# Exploring a minibinder against ribosome-binding factor A

The target is bacterial ribosome-binding factor A: MSERMRRVNEAVRSVVADALGDLQDPRIGLVTVTGVKITPDLREGKVFVSVLGNEKKRRASLAGLESATGFVQARLGRDLRLRRTPALTFEYDPSVEHGVHMSKLIEQLDPGPAPEPDDDEQTG

The starting design is a 66-residue minibinder: DPEEDFERFLEIYASYLRQIAKRFKRAGGDEEAKRELEEDFRELLKLMFKYFMLYLKAIELERRRQ

Predicted complex (target, then binder):
């Protein structure tokens, strides 16, 4: 990913996070933006979100965010002055709540019996 | 790398904590809303505990390899 696209993604993330703080939809619970991925042609973007709570709260929050897409896109177009305002979709990011990234680091640092010639590693 | 991952988690944790605090202030006398926020806070604490324990394991394993 280019440095330009990295800067675009971060700028969009900042504006989106700010816009979400202004939403008044009661379906939207506790939501944090964890990442943004905008296509290089600026036509589309995914906004990854962490949602605190059970699956029912998660579904309600995502439904509310979907309904707010136009509001968020309008804020984005006004604040960033990109060549094109991307069409946004919101996607749930379970990785933070389940420690996926840290667990993968642990697997890489602590080779278990399954992915390596463990018999030698465990006896050695 | 475990340091960067944990720092990213701390930012997310702080965001949730601030949101809970703000909503608690707005709830005023709405005891049901406050009860739900307390449940959310408990969930956030469980998440923090889980992530911190994973972090400690990762830095110990990294230390042993270096």
């Amino acid at each position: 990913m280019s440095e330009r696209m990295r800067r675009v993604n971060e700028a969009v993330r900042s504006v989106v996070a700010d816009a979400l703080g202004d939403l008044q939809d009661p379906r939207i619970g506790l939501v944090t933006v964890t990442g943004v991925k905008i296509t290089p042609d600026l036509r589309e973007g995914k906004v990854f979100v962490s949602v605190l709570g059970n699956e029912k709260k998660r579904r309600a929050s995502l439904a509310g965010l979907e309904s707010a897409t136009g509001f968020v896109q309008a804020r984005l177009g006004r604040d960033l002055r990109l060549r094109r305002t991307p069409a946004l979709t919101f996607e749930y990011d379970p990785s933070v709540e389940h420690g996926v990234h840290m667990s993968k680091l642990i697997e890489q640092l602590d080779p278990g019996p399954a992915p390596e010639p463990d018999d030698d590693e465990q006896t050695g | 790398d475990p340091e960067e991952d944990f720092e990213r988690f701390l930012e997310i944790y702080a965001s949730y904590l601030r949101q809970i605090a703000k909503r608690f202030k707005r709830a005023g006398g709405d005891e049901e809303a406050k009860r739900e926020l307390e449940e959310d806070f408990r969930e956030l604490l469980k998440l923090m505990f889980k992530y911190f324990m994973l972090y400690l394991k990762a830095i110990e394993l990294e230390r042993r390899r270096q």

The site has two parts. One is a surface of target strands and loops, including L30, V31, T32, S50 and L52, which faces mainly the binder's first helix. The other is a largely helical stretch from target V96 to D110, which meets the start of that helix and much of the second.

All structures and binding outcomes here come from computation, not measurement. Each trial is built on and compared with the reference, the best design so far. Replacements always refer to the binder.

## Trial 1: L61I

Consider L61I, which is predicted to leave binding about the same. In the second helix, L61 lies against target L109 and D110, while isoleucine reaches only L109. Keeping that hydrophobic contact seems to be enough. The starting design remains the reference.

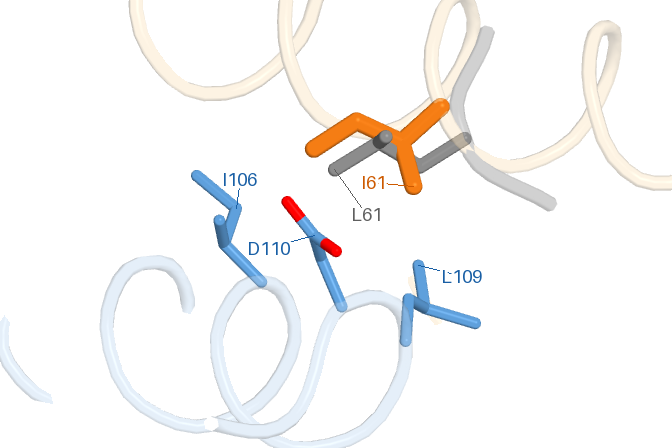
L61I near target I106, L109 and D110, with the old side chain gray, the new one orange and target residues blue. Only one of the repeated predictions is pictured each time, with dashes for its possible hydrogen bonds; some don't hold up in repeat predictions, and the text doesn't count them.

## Trial 2: Y16R

The Y16R variant is expected to be far less able to bind. Y16, in the first helix, nestles among target L30, V31, T32, S50 and L52, hydrogen bonding to S50 and the nearby backbone. Arginine yields no reliable model of the complex, plausibly because a flexible, charged chain cannot stand in for the ring and its hydroxyl. Tyrosine stays.

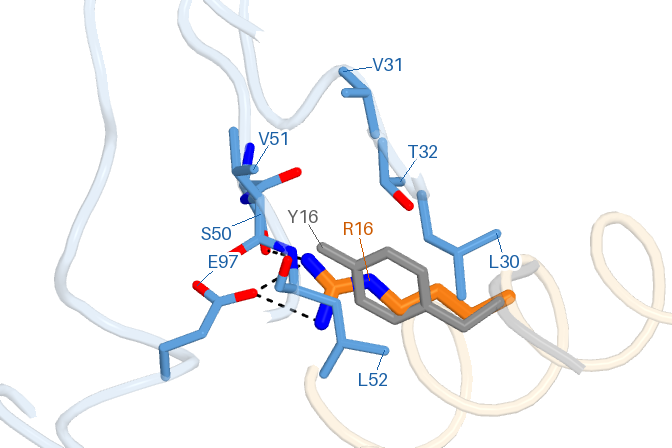
Y16R with target L30, V31, T32, S50 and L52.

## Trial 3: L44V

With L44V, the predicted grip on the target is about the same. Leucine and valine both touch target L52 from the second helix, so the longer side chain appears dispensable. The reference is unchanged.

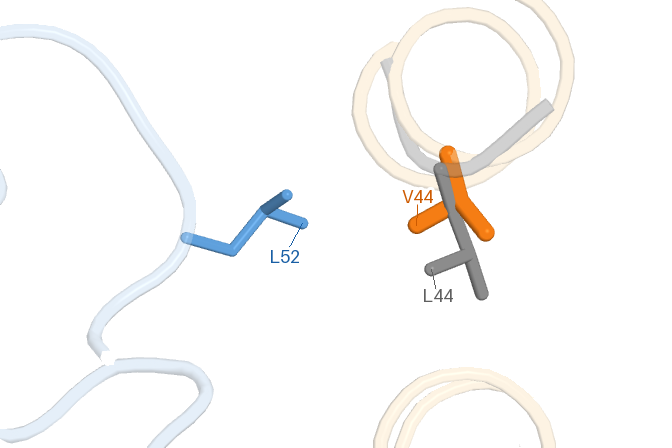
L44V beside target L52.

## Trial 4: I12V/L44A

In the model, I12V/L44A leaves the binder holding the target more tightly. V12 keeps isoleucine's contacts with target T32 and V96. A44 only grazes target L52, which binder E43 now meets, and binder R8 loses both a backbone hydrogen bond and an unfavorable approach to target R13. Smaller side chains may let the helices settle differently, though neither replacement can be credited alone. Both enter the reference.

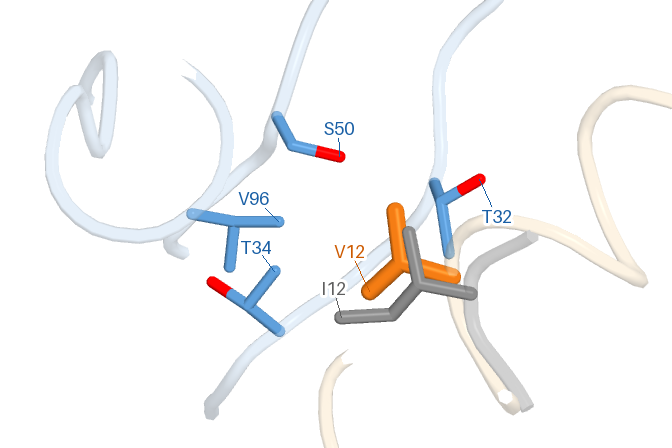
I12V among target T32, T34, S50 and V96.

## Trial 5: Q19M/E62R

Consider Q19M/E62R, which is computed to weaken binding. Q19 rests on target L30 and hydrogen bonds to the backbone of target V31. Methionine touches both but cannot make that bond. R62 leans on target L109, which glutamate scarcely reached. The missing bond is a plausible cost, but it is not tested separately. Neither replacement is kept.

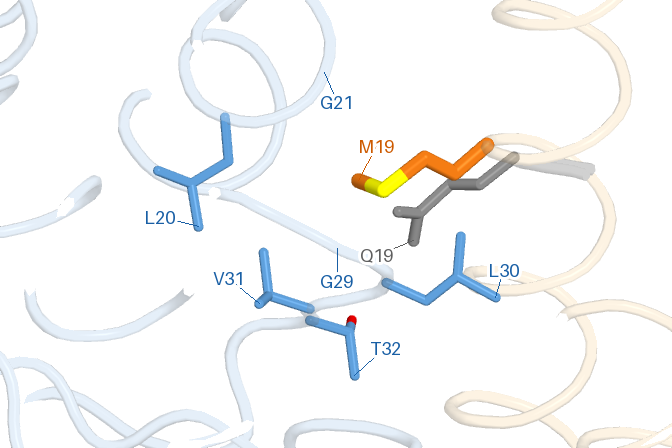
Q19M near target G29, L30, V31 and T32.

## Trial 6: D5E

The D5E variant is predicted to be better able to bind. Early in the first helix, D5 contacts target H101, M102 and L105, with a hydrogen bond to the M102 backbone. E5 retains only H101, while binder P2 picks up target M102 and binder F9 moves from target V96 to E97. These contacts do not readily explain the gain, though glutamate generally suits a helix better than aspartate. D5E joins the reference.

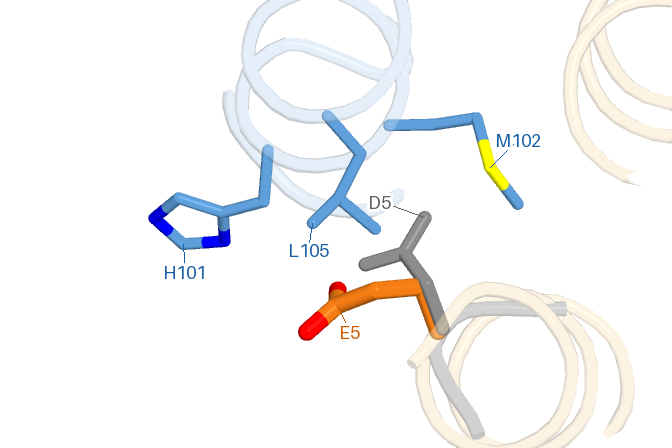
D5E with target H101, M102 and L105.

## Trial 7: V12I/S15N

With V12I/S15N, the modelled grip is much weaker. I12 still touches target T32 and V96, and N15 hydrogen bonds to target T32 as serine does. Nearby, binder Y16 trades its backbone partner, target L52, for S50. Two larger side chains may crowd the strand, but the contacts leave the size of the loss unexplained. The reference stands.

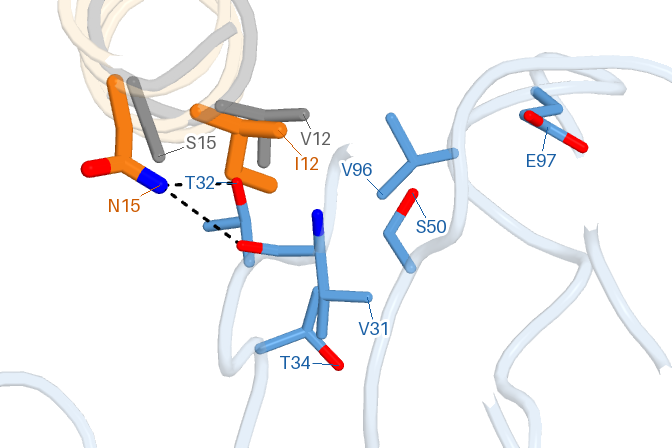
V12I/S15N near target T32, T34, S50 and V96.

## Trial 8: F6V/V12T

F6V/V12T is expected to leave the binder holding on far less tightly. F6 only brushes target M102, and valine makes no lasting contact. T12 keeps target V96 but swaps valine's packing against target T32 for a hydrogen bond through its own backbone. A polar group may suit this spot poorly, or losing the ring may disturb the binder's fold. Both are dropped.

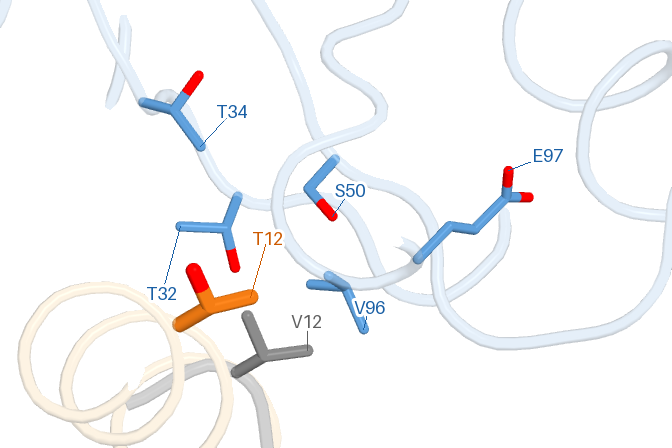
V12T among target T32, T34, S50, V96 and E97.

## Trial 9: Y51Q

Consider Y51Q, which is predicted to worsen binding. From the second helix, Y51 lies against target G99 and M102, whereas glutamine merely skims target residues V96 to G99. A broad ring probably covers the glycine and methionine better than a slender polar chain. Y51 is retained.

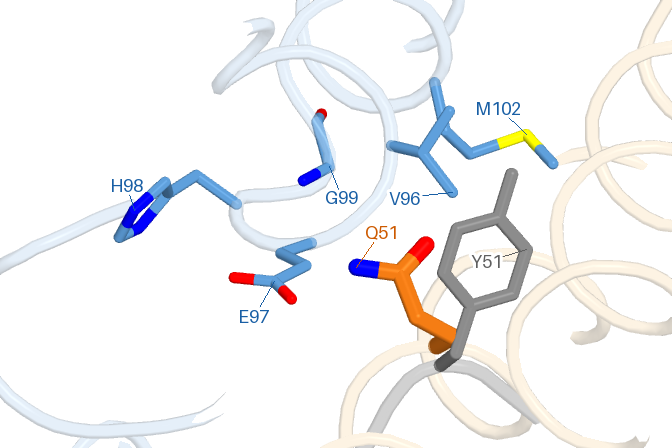
Y51Q alongside target V96, E97, H98, G99 and M102.

## Trial 10: A14F/L54K

The A14F/L54K variant is computed to be better able to bind. Neither residue at binder position 14 makes steady contact with the target. K54 preserves leucine's contact with target I106 and adds hydrogen bonds to target S103 and the H98 backbone. Lysine offers a greasy stem and a polar tip, which makes it the more visible explanation, although F14 could contribute indirectly. Both pass into the reference.

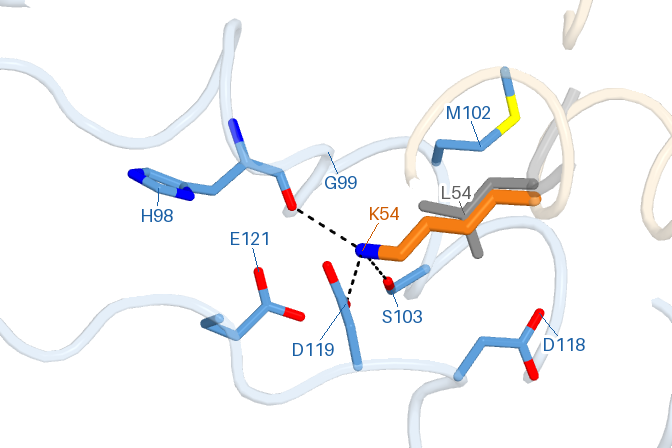
L54K with target H98, G99, M102 and S103.

## Trial 11: Y55F

With Y55F, the binder is predicted to grip less well. Both rings sit against target M102, and only the hydroxyl is removed. The contacts do not reveal why it matters. Tyrosine is kept.

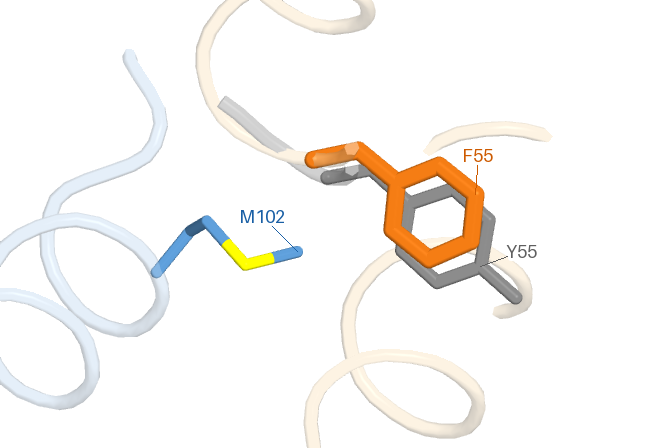
Y55F beside target M102.

## Trial 12: P2G/A58P

P2G/A58P leaves the binder with far weaker predicted binding, and the complex cannot be modelled with confidence. In the reference, P2 touches target M102 and L105, and A58 lightly brushes target M102, I106 and L109. Glycine removes the proline ring, while proline at 58 probably disrupts the second helix. Either could be responsible, and neither is carried forward.

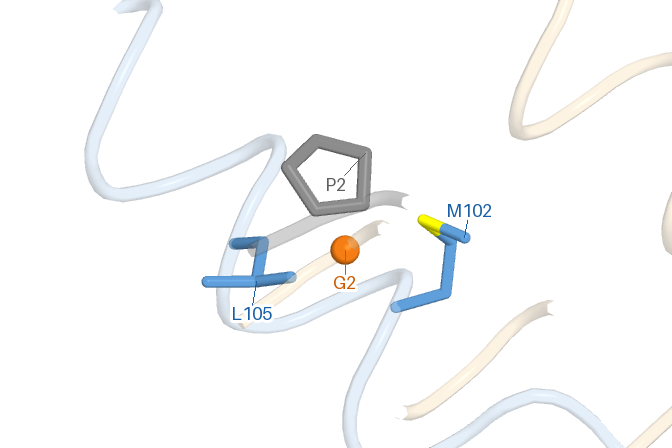
P2G near target M102 and L105, with the variant laid onto the earlier design's pose.

## Trial 13: F9K/L61E

Consider F9K/L61E, which is expected to worsen binding greatly. F9 rests on target E97, whereas K9 reaches target V100 and hydrogen bonds to the S95 backbone. E61 gives up leucine's contacts with target I106, L109 and D110, and the binder shifts on the site. Putting charges at two hydrophobic contacts probably loosens both helices. The reference is unchanged.

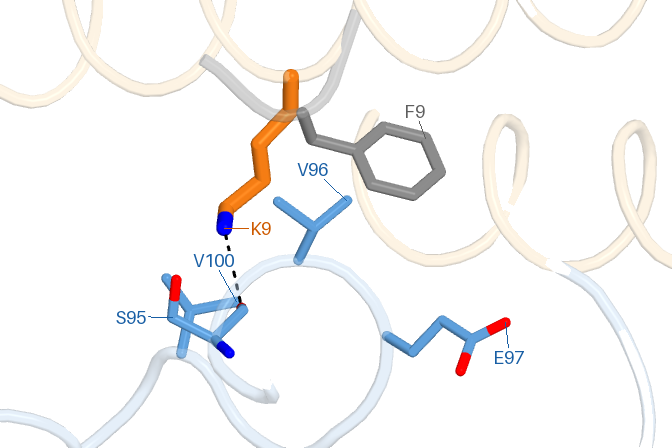
F9K with target S95, V96, E97 and V100.

## Trial 14: E43F/A58L

The E43F/A58L variant is predicted to be much less able to bind. F43 keeps glutamate's contact with target L52 and adds G53, while L58 presses against target M102, L105 and I106, where alanine made little contact. Binder Y16, however, loses a hydrogen bond to target E97. The added bulk may disturb the fit elsewhere. Both replacements are discarded.

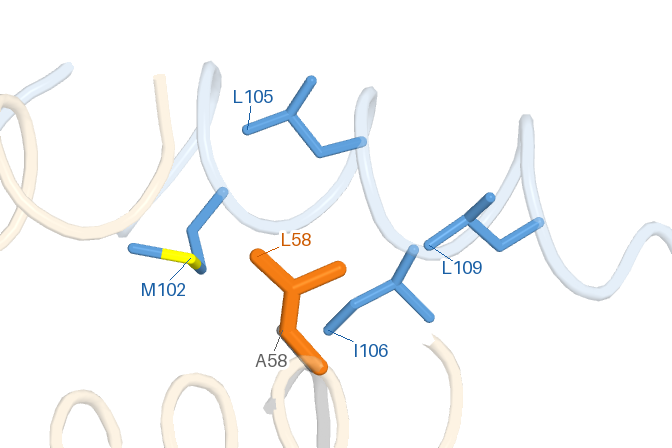
A58L among target M102, L105, I106 and L109.

## Trial 15: D1I/D40E

With D1I/D40E, the computed grip is weaker. I1 gains contact with target L105, which aspartate hardly reached. In the second helix, E40 still touches target L30 but lacks the salt bridge from D40 to target K57. The longer side chain may misplace the charge, although D1I could also contribute. Both aspartates stay.

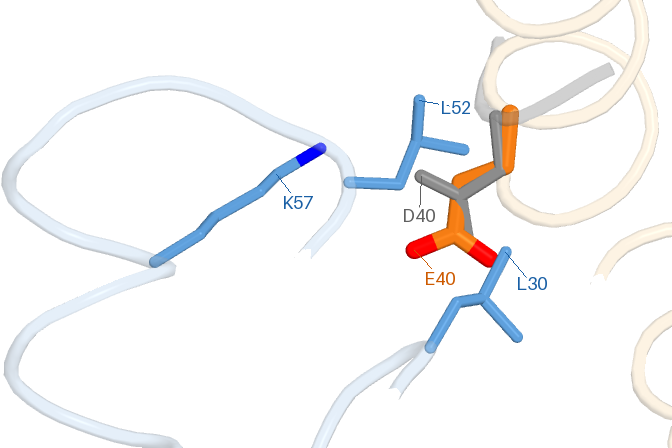
D40E near target L30, L52 and K57.

## Trial 16: I20V/Y51F

In the model, I20V/Y51F leaves the binder attached far less tightly. V20 still meets target L30, and F51 still meets target G99 and M102. The partners are the same, so the contacts do not say whether the missing methyl, the missing hydroxyl or both matter. The reference keeps I20 and Y51.

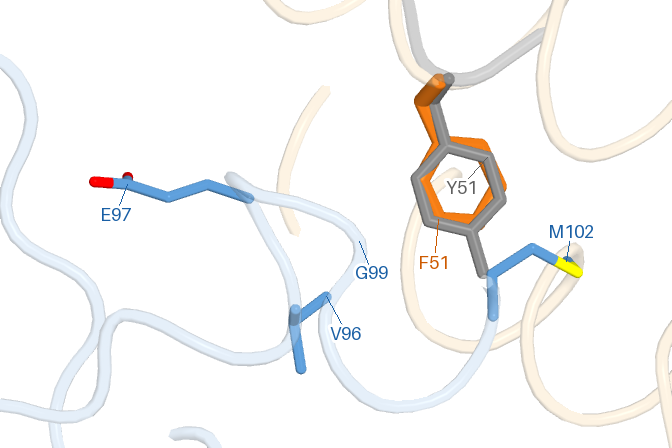
Y51F alongside target V96, E97, G99 and M102.

## Trial 17: R23Q/L61A

Consider R23Q/L61A, which is predicted to reduce binding. R23 hydrogen bonds to the backbone of target I28 and G29 and lies along G29 and L30, a loop that glutamine only grazes. A61 keeps target L109 but loses I106 and D110. Both shorter side chains give up contacts, so the cost may be shared. Neither is adopted.

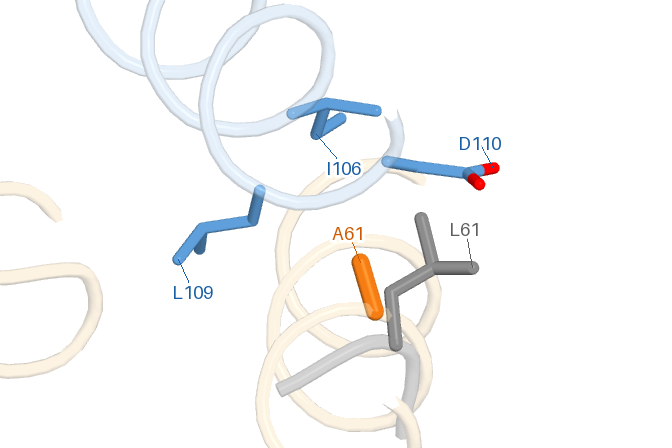
L61A with target I106, L109 and D110.

## Trial 18: Q19Y/E43V

The Q19Y/E43V variant is expected to be far less able to bind, and no dependable bound arrangement emerges. Tyrosine may be too bulky to sit by target L30 and reproduce glutamine's bond to the V31 backbone. Valine, replacing the glutamate beside target L52, is also less suited to a helix. The reference stands.

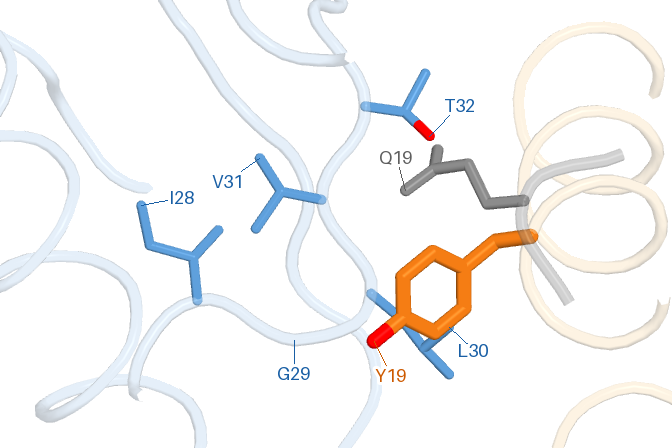
Q19Y near target I28, G29, L30, V31 and T32.

## Trial 19: E43L

With E43L, the predicted grip is about the same. Leucine keeps glutamate's contact with target L52 and adds G53. The charge seems inessential here, yet the extra hydrophobic contact brings no clear benefit. E43 is retained.

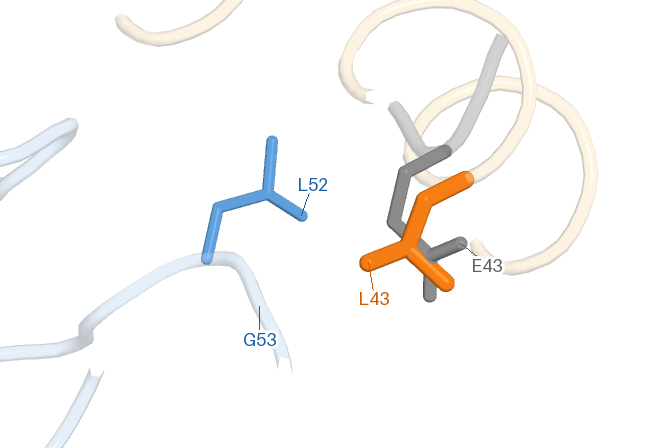
E43L beside target L52 and G53.

## The final design

The best design overall is the reference from trial 10, carrying D5E/I12V/A14F/L44A/L54K. It is predicted to bind far better than the starting design, with a confidently modelled interface.

Its sequence is: DPEEEFERFLEVYFSYLRQIAKRFKRAGGDEEAKRELEEDFREALKLMFKYFMKYLKAIELERRRQ

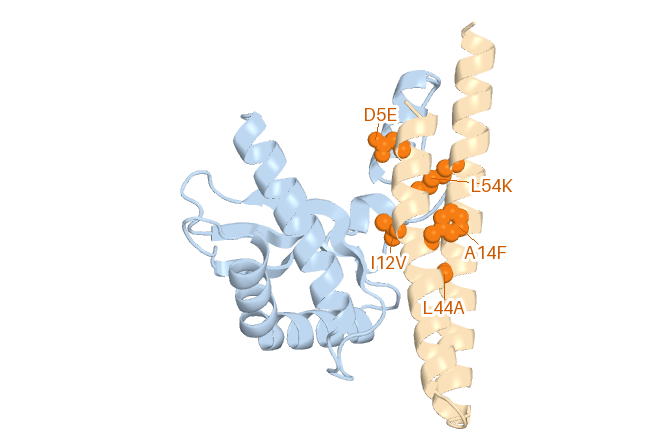
The final complex, with the target pale blue, the binder pale orange and side chains that differ from the start as orange spheres.

## What this target wants

On the strand and loop surface, the predictions favor tyrosine at binder position 16, combining hydrophobic contact with hydrogen bonds. Around it, Q19 and R23 bond to exposed target backbone, I20 covers target L30, and D40 pairs with target K57. The preferred designs have compact residues at 12, 15 and 44. Much of this evidence comes from paired replacements, so individual preferences are tentative.

Along the target's helical stretch, the predictions favor glutamate at binder position 5 and tyrosines at 51 and 55 against target M102. The best design also keeps F9, uses K54 to reach target S103 and the H98 backbone, and has leucine at 61 against target L109, where isoleucine serves about as well.

The predictions argue against arginine at binder position 16 and, less cleanly, against charges at 9 and 61, proline or bulk at 58, and giving up the polar contacts at 19, 23 and 40. Extra contact alone does not ensure better predicted binding, and even removing a tyrosine hydroxyl can weaken it.